Scientist: The target is the ATP synthase epsilon chain from Planctomycetota: MSIRCVVVTPERTELDREAEFVALPMFDGELGVLNGRAPMIGRLGFGVLRLQTTAGPERYFVDGGFAQVENDLVSILTARAIPVDMLNTDEASKSLADALALPSDTPEQSQIKDAAVRRARGQLRASR

The starting nanobody, numbered sequentially along its chain, is: DVQLVESGGGLVQPGGSLRLSCAASGRTFSVIIMGWFRQAPGKEREFIGAILLIDNSTYYALSEKGRFTISRDNSKNTLYLQMNSLRPEDTAVYYCAAPTHLLGIRSGENYWGQGTLVTVSS

Predicted complex (target, then binder):
Amino acid sequence: MSIRCVVVTPERTELDREAEFVALPMFDGELGVLNGRAPMIGRLGFGVLRLQTTAGPERYFVDGGFAQVENDLVSILTARAIPVDMLNTDEASKSLADALALPSDTPEQSQIKDAAVRRARGQLRASR
Amino acid sequence: DVQLVESGGGLVQPGGSLRLSCAASGRTFSVIIMGWFRQAPGKEREFIGAILLIDNSTYYALSEKGRFTISRDNSKNTLYLQMNSLRPEDTAVYYCAAPTHLLGIRSGENYWGQGTLVTVSS
């Protein structure tokens, strides 16, 4: 058996699962976790959290945040965790179009736009 | 054994700015994340955002779009919250937290300061 994965948002615990394997969408690449993995903590990207559970694979889009691995516990703090099956490709495409239309005339506007574009692209990839 | 002292609160007019500070002392080597919260009268404590100490990356609650910025002075173990464009709805006691585990930022099972009051009123 071997790994516990707990995902929280600021509002609630979104999932708490036992899994044989967890793939974390870190901001700089995917990171796989099996039992006995060395401790780590890092920044999440906008991507797909994958779990292999005894009931089958589960996939969730996570909206940035942090991930920590310690003592076979994977802890995730994220803004949202959405089952990939609930993502809509048309809605993700509209979100990307809206993000690309955001103003970028100031540094602050550019940062907001860049984050929105990356988020929407992550959602679009996850929806397919 | 981490002690946290928030400061910088006070009375400010709508549209104004404040910078809150949180000084951490004691056994701070085990702290991995620091965060800001607020609590308005009669409401539950609300998460504002957090900073990861290893690389200073930040994470904000979705509702705090662009008005608040979290930063840190590595040399002083001091966490900051820059609040701009303040509104009466931002009136609350502001708290910092310094847990030793990522889930501790949500559970509240770790080090908290006494808070600093921010009042936004014309």

Colleague: All structures and binding changes here are computed predictions, not measurements.

Scientist: Could S57T+Y59F+L102T in the nanobody weaken the interaction with the target?

Colleague: Yes, it likely weakens it greatly, so the starting design remains the parent. There, binder Ser57 touches target Arg43, binder Tyr59 hydrogen-bonds to the target backbone at Thr78 and Ala79, and binder Leu102 lies across target strand residues including Phe66 and Leu77. The variant has no reliable pose, and no single substitution can be blamed.

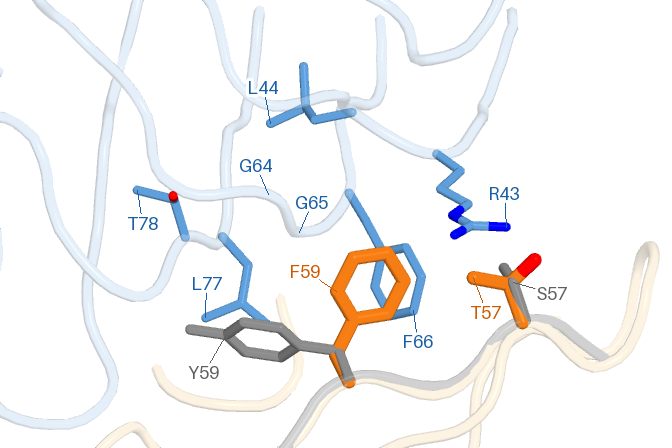
Y59F and S57T are overlaid on the parent's pose near target Arg43 and Phe66, with old side chains gray, new ones orange and target residues blue. In every panel, a dashed line is a polar contact in that particular model; the text follows the consensus of the predictions, so the two can differ.

Scientist: True or false: the F29S variant binds less tightly than the parent does.

Colleague: False; predicted binding is roughly equal, and the parent stays. Neither side chain at this CDR1 position steadily touches the target. Elsewhere, binder Arg106 gains contact with target Pro10, while binder Tyr59 loses its hydrogen bond to target Thr78.

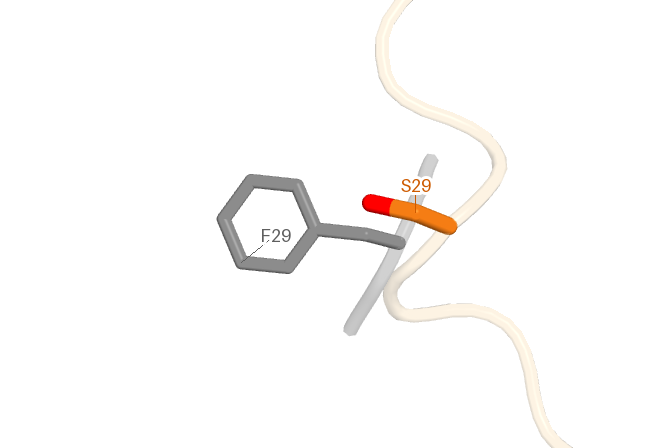
F29S is shown with no target residue close enough to draw.

Scientist: Is the L103Y variant a poorer binder than the parent?

Colleague: Yes, it is predicted to be far poorer. Leu103 in CDR3 rests against the target's strands at Val6, Val8 and Ser75. The variant cannot be placed confidently, perhaps because a rigid phenol ring is too bulky there.

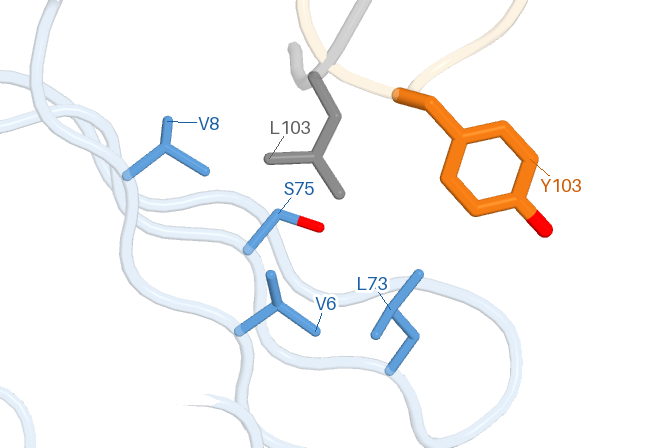
L103Y is overlaid on the parent's pose beside target Val6, Val8 and Ser75.

Scientist: Predict the direction in which L52Q shifts affinity.

Colleague: Downward; affinity likely drops sharply. Leu52 in CDR2 covers target Ile41, Gly42 and Phe66. No dependable pose emerges with glutamine, whose polar amide is probably costly to bury on that greasy patch.

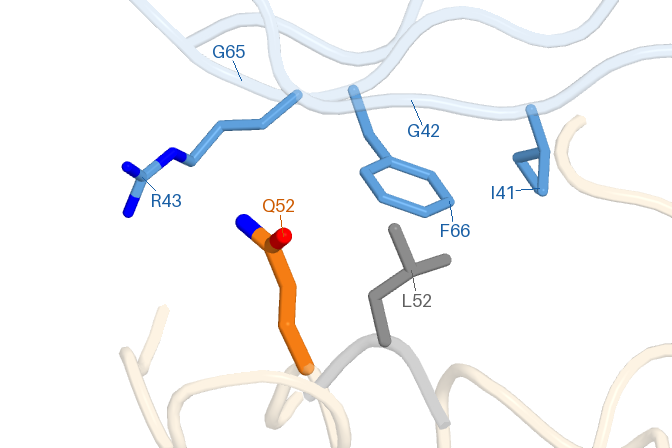
L52Q is shown with target Ile41, Gly42 and Phe66.

Scientist: Tell me what R106F does to affinity.

Colleague: It raises predicted affinity, and this variant becomes the parent. Arg106 in CDR3 touches target Val8 and Arg12 and hydrogen-bonds to the backbone of Thr9 and Glu11. Phenylalanine instead lies against target Val8, Thr9, Pro10 and Leu77, suggesting that nonpolar burial outweighs those bonds. Binder Tyr59 also switches a hydrogen bond from the backbone of target Thr78 to that of Asp63.

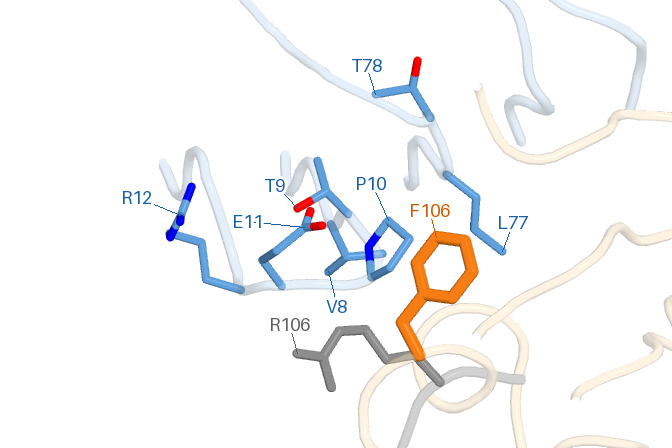
R106F is shown with target Val8, Pro10, Arg12 and Leu77.

Scientist: Could L102I weaken the interaction?

Colleague: Yes, it likely weakens it severely. In this parent, binder Leu102 meets target Gln68, Ser75 and Leu77, and the variant has no trustworthy pose. Isoleucine branches closer to the backbone, which may fit poorly in these surroundings.

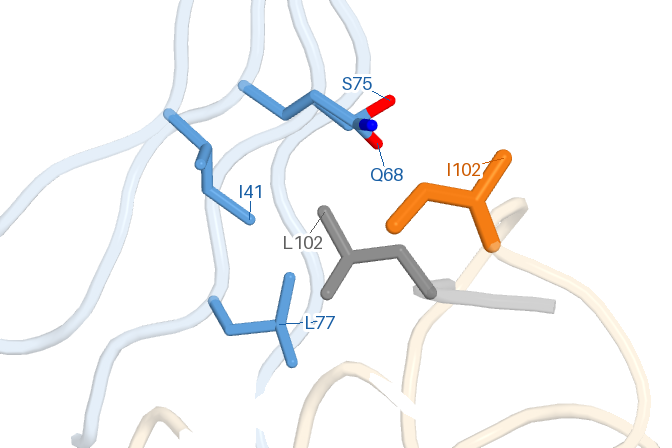
L102I is overlaid on the parent's pose near target Gln68, Ser75 and Leu77.

Scientist: True or false: the L103T variant binds less tightly than the parent.

Colleague: True, it is expected to bind much less tightly, and its placement is uncertain. Threonine is shorter and more polar than leucine, so it probably cannot cover target Val6 and Val8 as well.

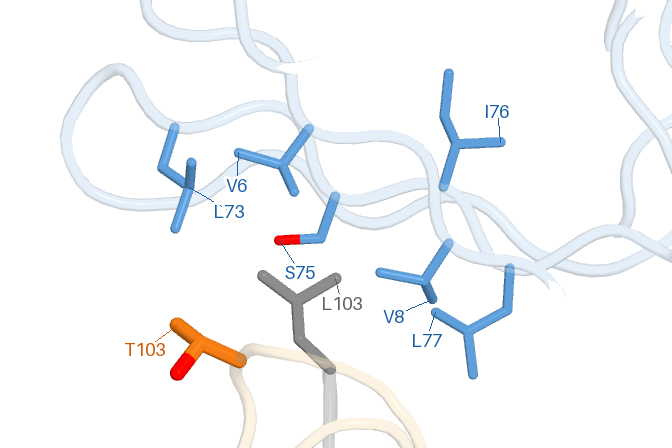
L103T is overlaid on the parent's pose near target Val6, Val8 and Ser75.

Scientist: Is the I33Q+L52A+L102Y variant a poorer binder?

Colleague: Yes, far poorer in the prediction, with no clear pose. Binder Ile33 and Leu52 both touch target Phe66, while binder Leu102 reaches target Gln68, Ser75 and Leu77. Added polarity, lost packing or crowding could each matter, but this trial cannot separate them.

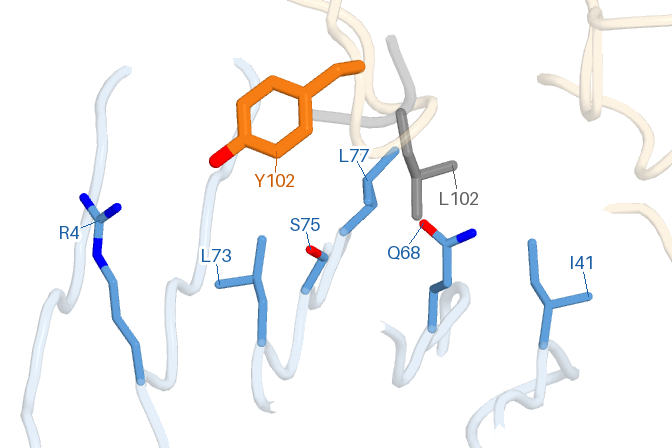
L102Y is overlaid on the parent's pose near target Ile41, Gln68 and Leu77.

Scientist: Predict which way L102V shifts affinity.

Colleague: Downward; affinity likely falls steeply, and no convincing complex emerges. Valine stays hydrophobic but may be too short to keep leucine's contacts with target Gln68, Ser75 and Leu77.

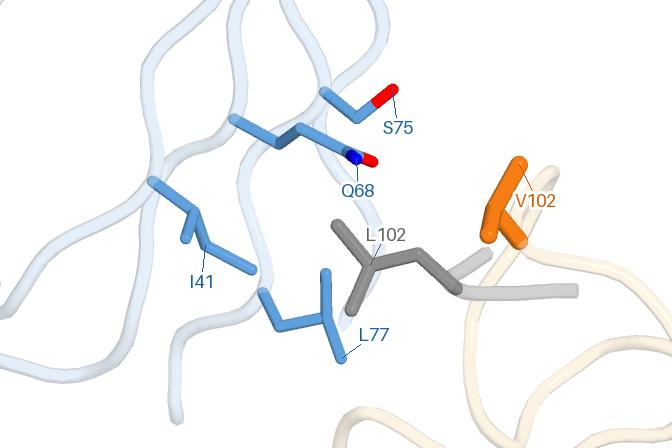
L102V is overlaid on the parent's pose beside target Gln68, Ser75 and Leu77.

Scientist: Tell me what L102T alone does to affinity.

Colleague: It lowers predicted affinity greatly, again without a reliable pose. Threonine is about valine's size and adds a hydroxyl, probably a poor replacement for leucine against target Leu77.

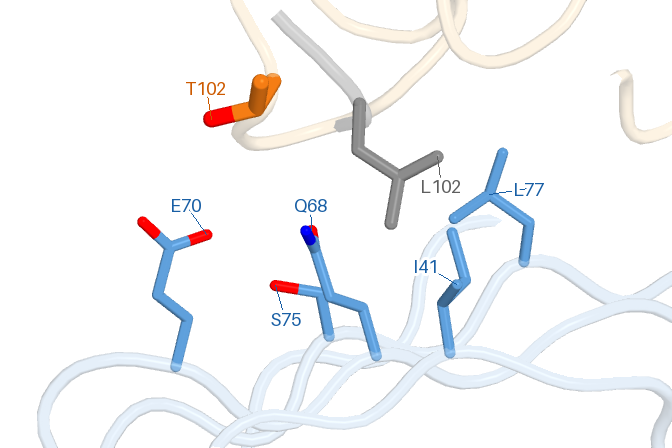
L102T is overlaid on the parent's pose near target Gln68, Ser75 and Leu77.

Scientist: Could L52I+Y59R+I105L weaken the interaction?

Colleague: Yes, it likely weakens it greatly. Binder Leu52 and Tyr59 both contact target Phe66, and binder Ile105 touches target Leu77. The variant's pose is unresolved. Trading an aromatic ring for a charge may hurt, but so may either change in branching.

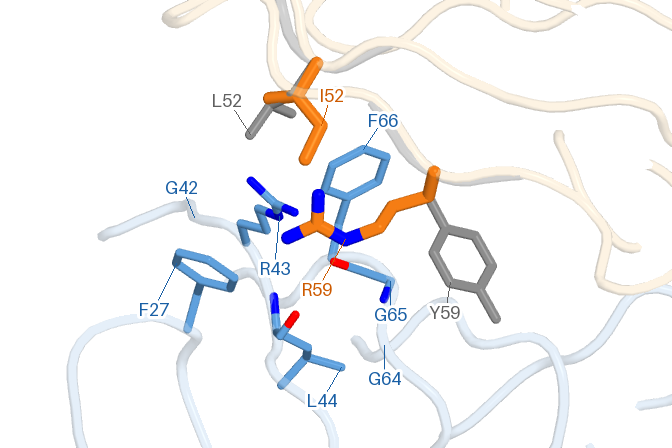
Y59R and L52I are overlaid on the parent's pose near target Arg43, Gly65 and Phe66.

Scientist: True or false: the L103S variant binds less tightly than the parent.

Colleague: True, modelled binding is far weaker, with no settled pose. Small, polar serine probably leaves target Val6 and Val8 uncovered. Together with tyrosine and threonine, it suggests this spot needs leucine's size and nonpolar character.

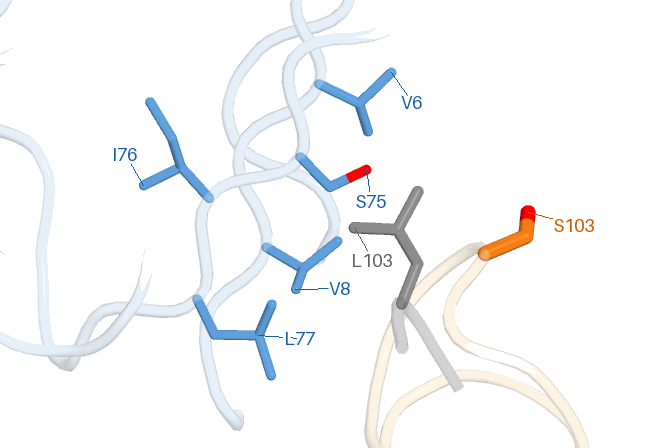
L103S is overlaid on the parent's pose beside target Val6, Val8 and Ser75.

Scientist: Is the A50W variant a poorer binder?

Colleague: Yes, it is predicted to be much poorer. Ala50 in CDR2 only grazes target Phe66, whereas tryptophan presses against Phe66 and Leu77, and binder Leu62 gains contact with target Arg119. These added contacts do not explain the loss, though the large ring might strain its surroundings.

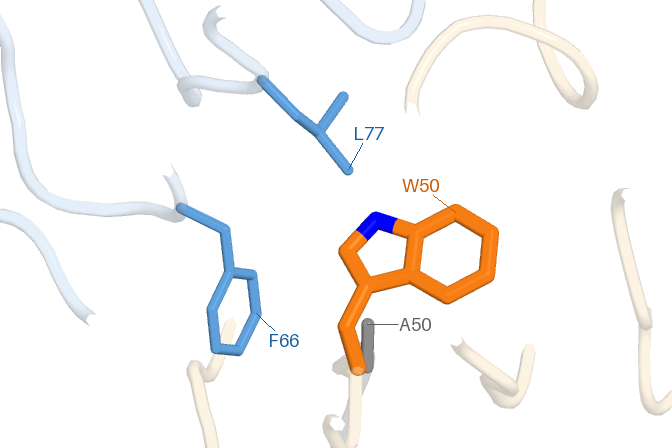
A50W is shown with target Phe66 and Leu77.

Scientist: Predict the direction in which S107L shifts affinity.

Colleague: Upward; affinity likely rises, so S107L joins R106F in the parent. Ser107 in CDR3 makes no lasting target contact, but leucine reaches target Val8. That plausibly extends the hydrophobic cover already supplied by binder Leu103 and Phe106.

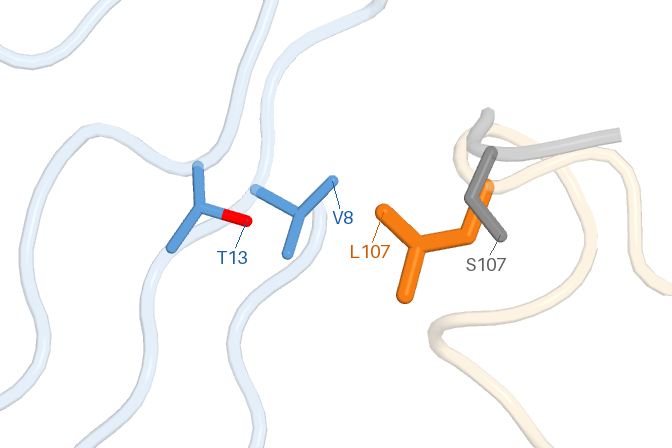
S107L is shown with target Val8 and Thr13.

Scientist: Tell me what L53V does to affinity.

Colleague: It leaves predicted affinity about unchanged, so the parent stays. Neither leucine nor valine at this CDR2 position consistently touches the target, which may explain the tolerance.

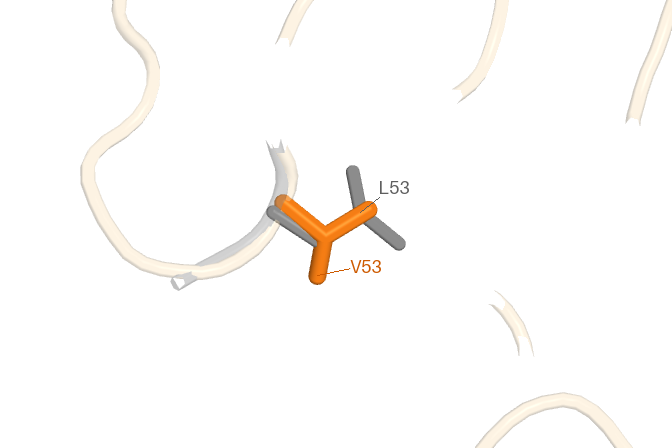
L53V is shown with no target residue near enough to draw.

Scientist: Could F29S+I105V+F106P weaken the interaction?

Colleague: Yes, it likely weakens it drastically, leaving the pose uncertain. Binder Ile105 and Phe106 share target Leu77, and the ring also covers target Val8 through Pro10. Valine shortens one side chain, while proline removes the aromatic surface and may bend CDR3. Since F29S alone changes little in the starting design, these two are the likelier causes, though neither is isolated.

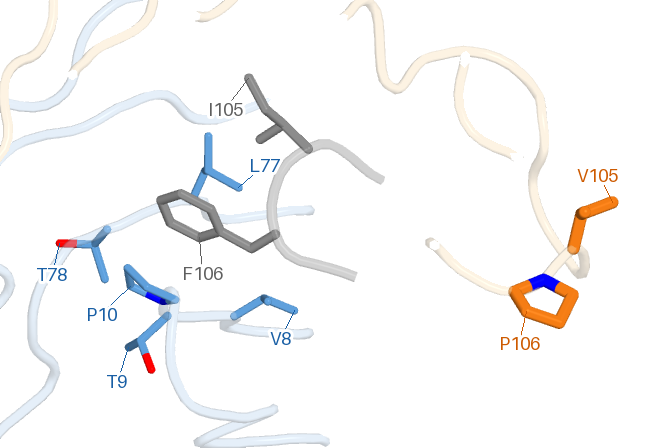
F106P and I105V are overlaid on the parent's pose near target Val8, Pro10 and Leu77.

Scientist: True or false: the I33A+L53V+L102I variant binds less tightly than the parent.

Colleague: False; it is predicted to bind more tightly, and all three substitutions are kept. Binder Ala33 gives up isoleucine's contact with target Phe66, and binder Val53 has no steady contact. Where binder Leu102 touches target Ala67, Gln68 and Ser75, Ile102 meets target Ile41, Phe66 and Gln68, hydrogen-bonding to the last through its own backbone. Binder Tyr59 loses its bond to target Asp63.

L102I alone is strongly unfavorable in an earlier parent, so context seems to matter. Shrinking binder residue 33 may make room for Ile102 beside target Phe66, but L53V and the inherited S107L also differ from that trial.

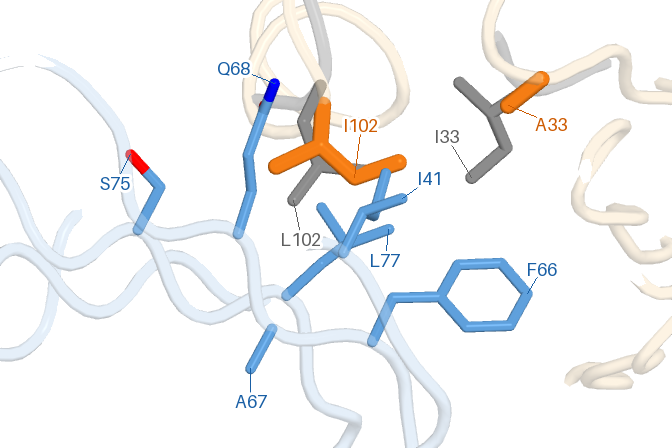
L102I and I33A are shown with target Ile41, Phe66 and Gln68.

Scientist: Which design is best overall?

Colleague: The one carrying I33A+L53V+L102I+R106F+S107L, predicted to bind far better than the start, with a confidently modelled interface: DVQLVESGGGLVQPGGSLRLSCAASGRTFSVIAMGWFRQAPGKEREFIGAILVIDNSTYYALSEKGRFTISRDNSKNTLYLQMNSLRPEDTAVYYCAAPTHILGIFLGENYWGQGTLVTVSS

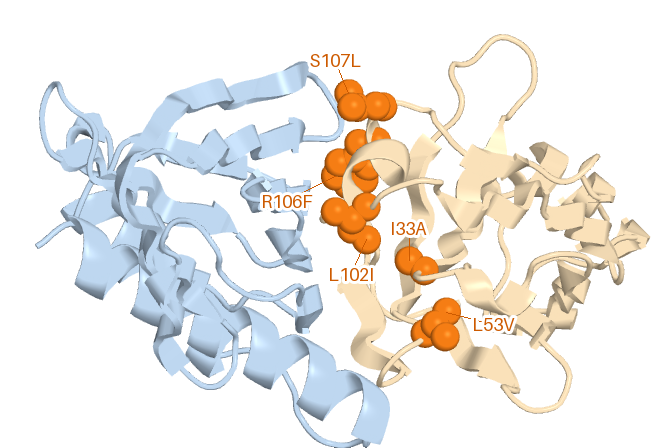
The final complex shows the target in pale blue and the binder in pale orange, with side chains that differ from the start as orange spheres.

Scientist: What does this target want from a binder?

Colleague: The predictions favor closely fitted hydrophobic side chains over its strands. Binder Ile32, Leu52 and Ile102 gather on target Ile41, with the latter two also covering Phe66. Binder Leu103, Ile105, Phe106 and Leu107 together cover target Val6, Val8, Pro10 and Leu77, with an aromatic ring favored at 106 and aliphatic chains at the others. Binder Tyr59 lays its ring against target Gly64 through Phe66 and hydrogen-bonds to the Ala79 backbone. Binder Ser57 and Leu62 add contacts with target Arg43 and Arg80, respectively.

The predictions disfavor polar replacements at binder positions 52, 102 and 103, short side chains at 102 and 103, and large rings at 50 and 103. They favor isoleucine at 102 only in combination, here with Ala33, Val53 and Leu107 present, so side chains that share a target patch are best judged together.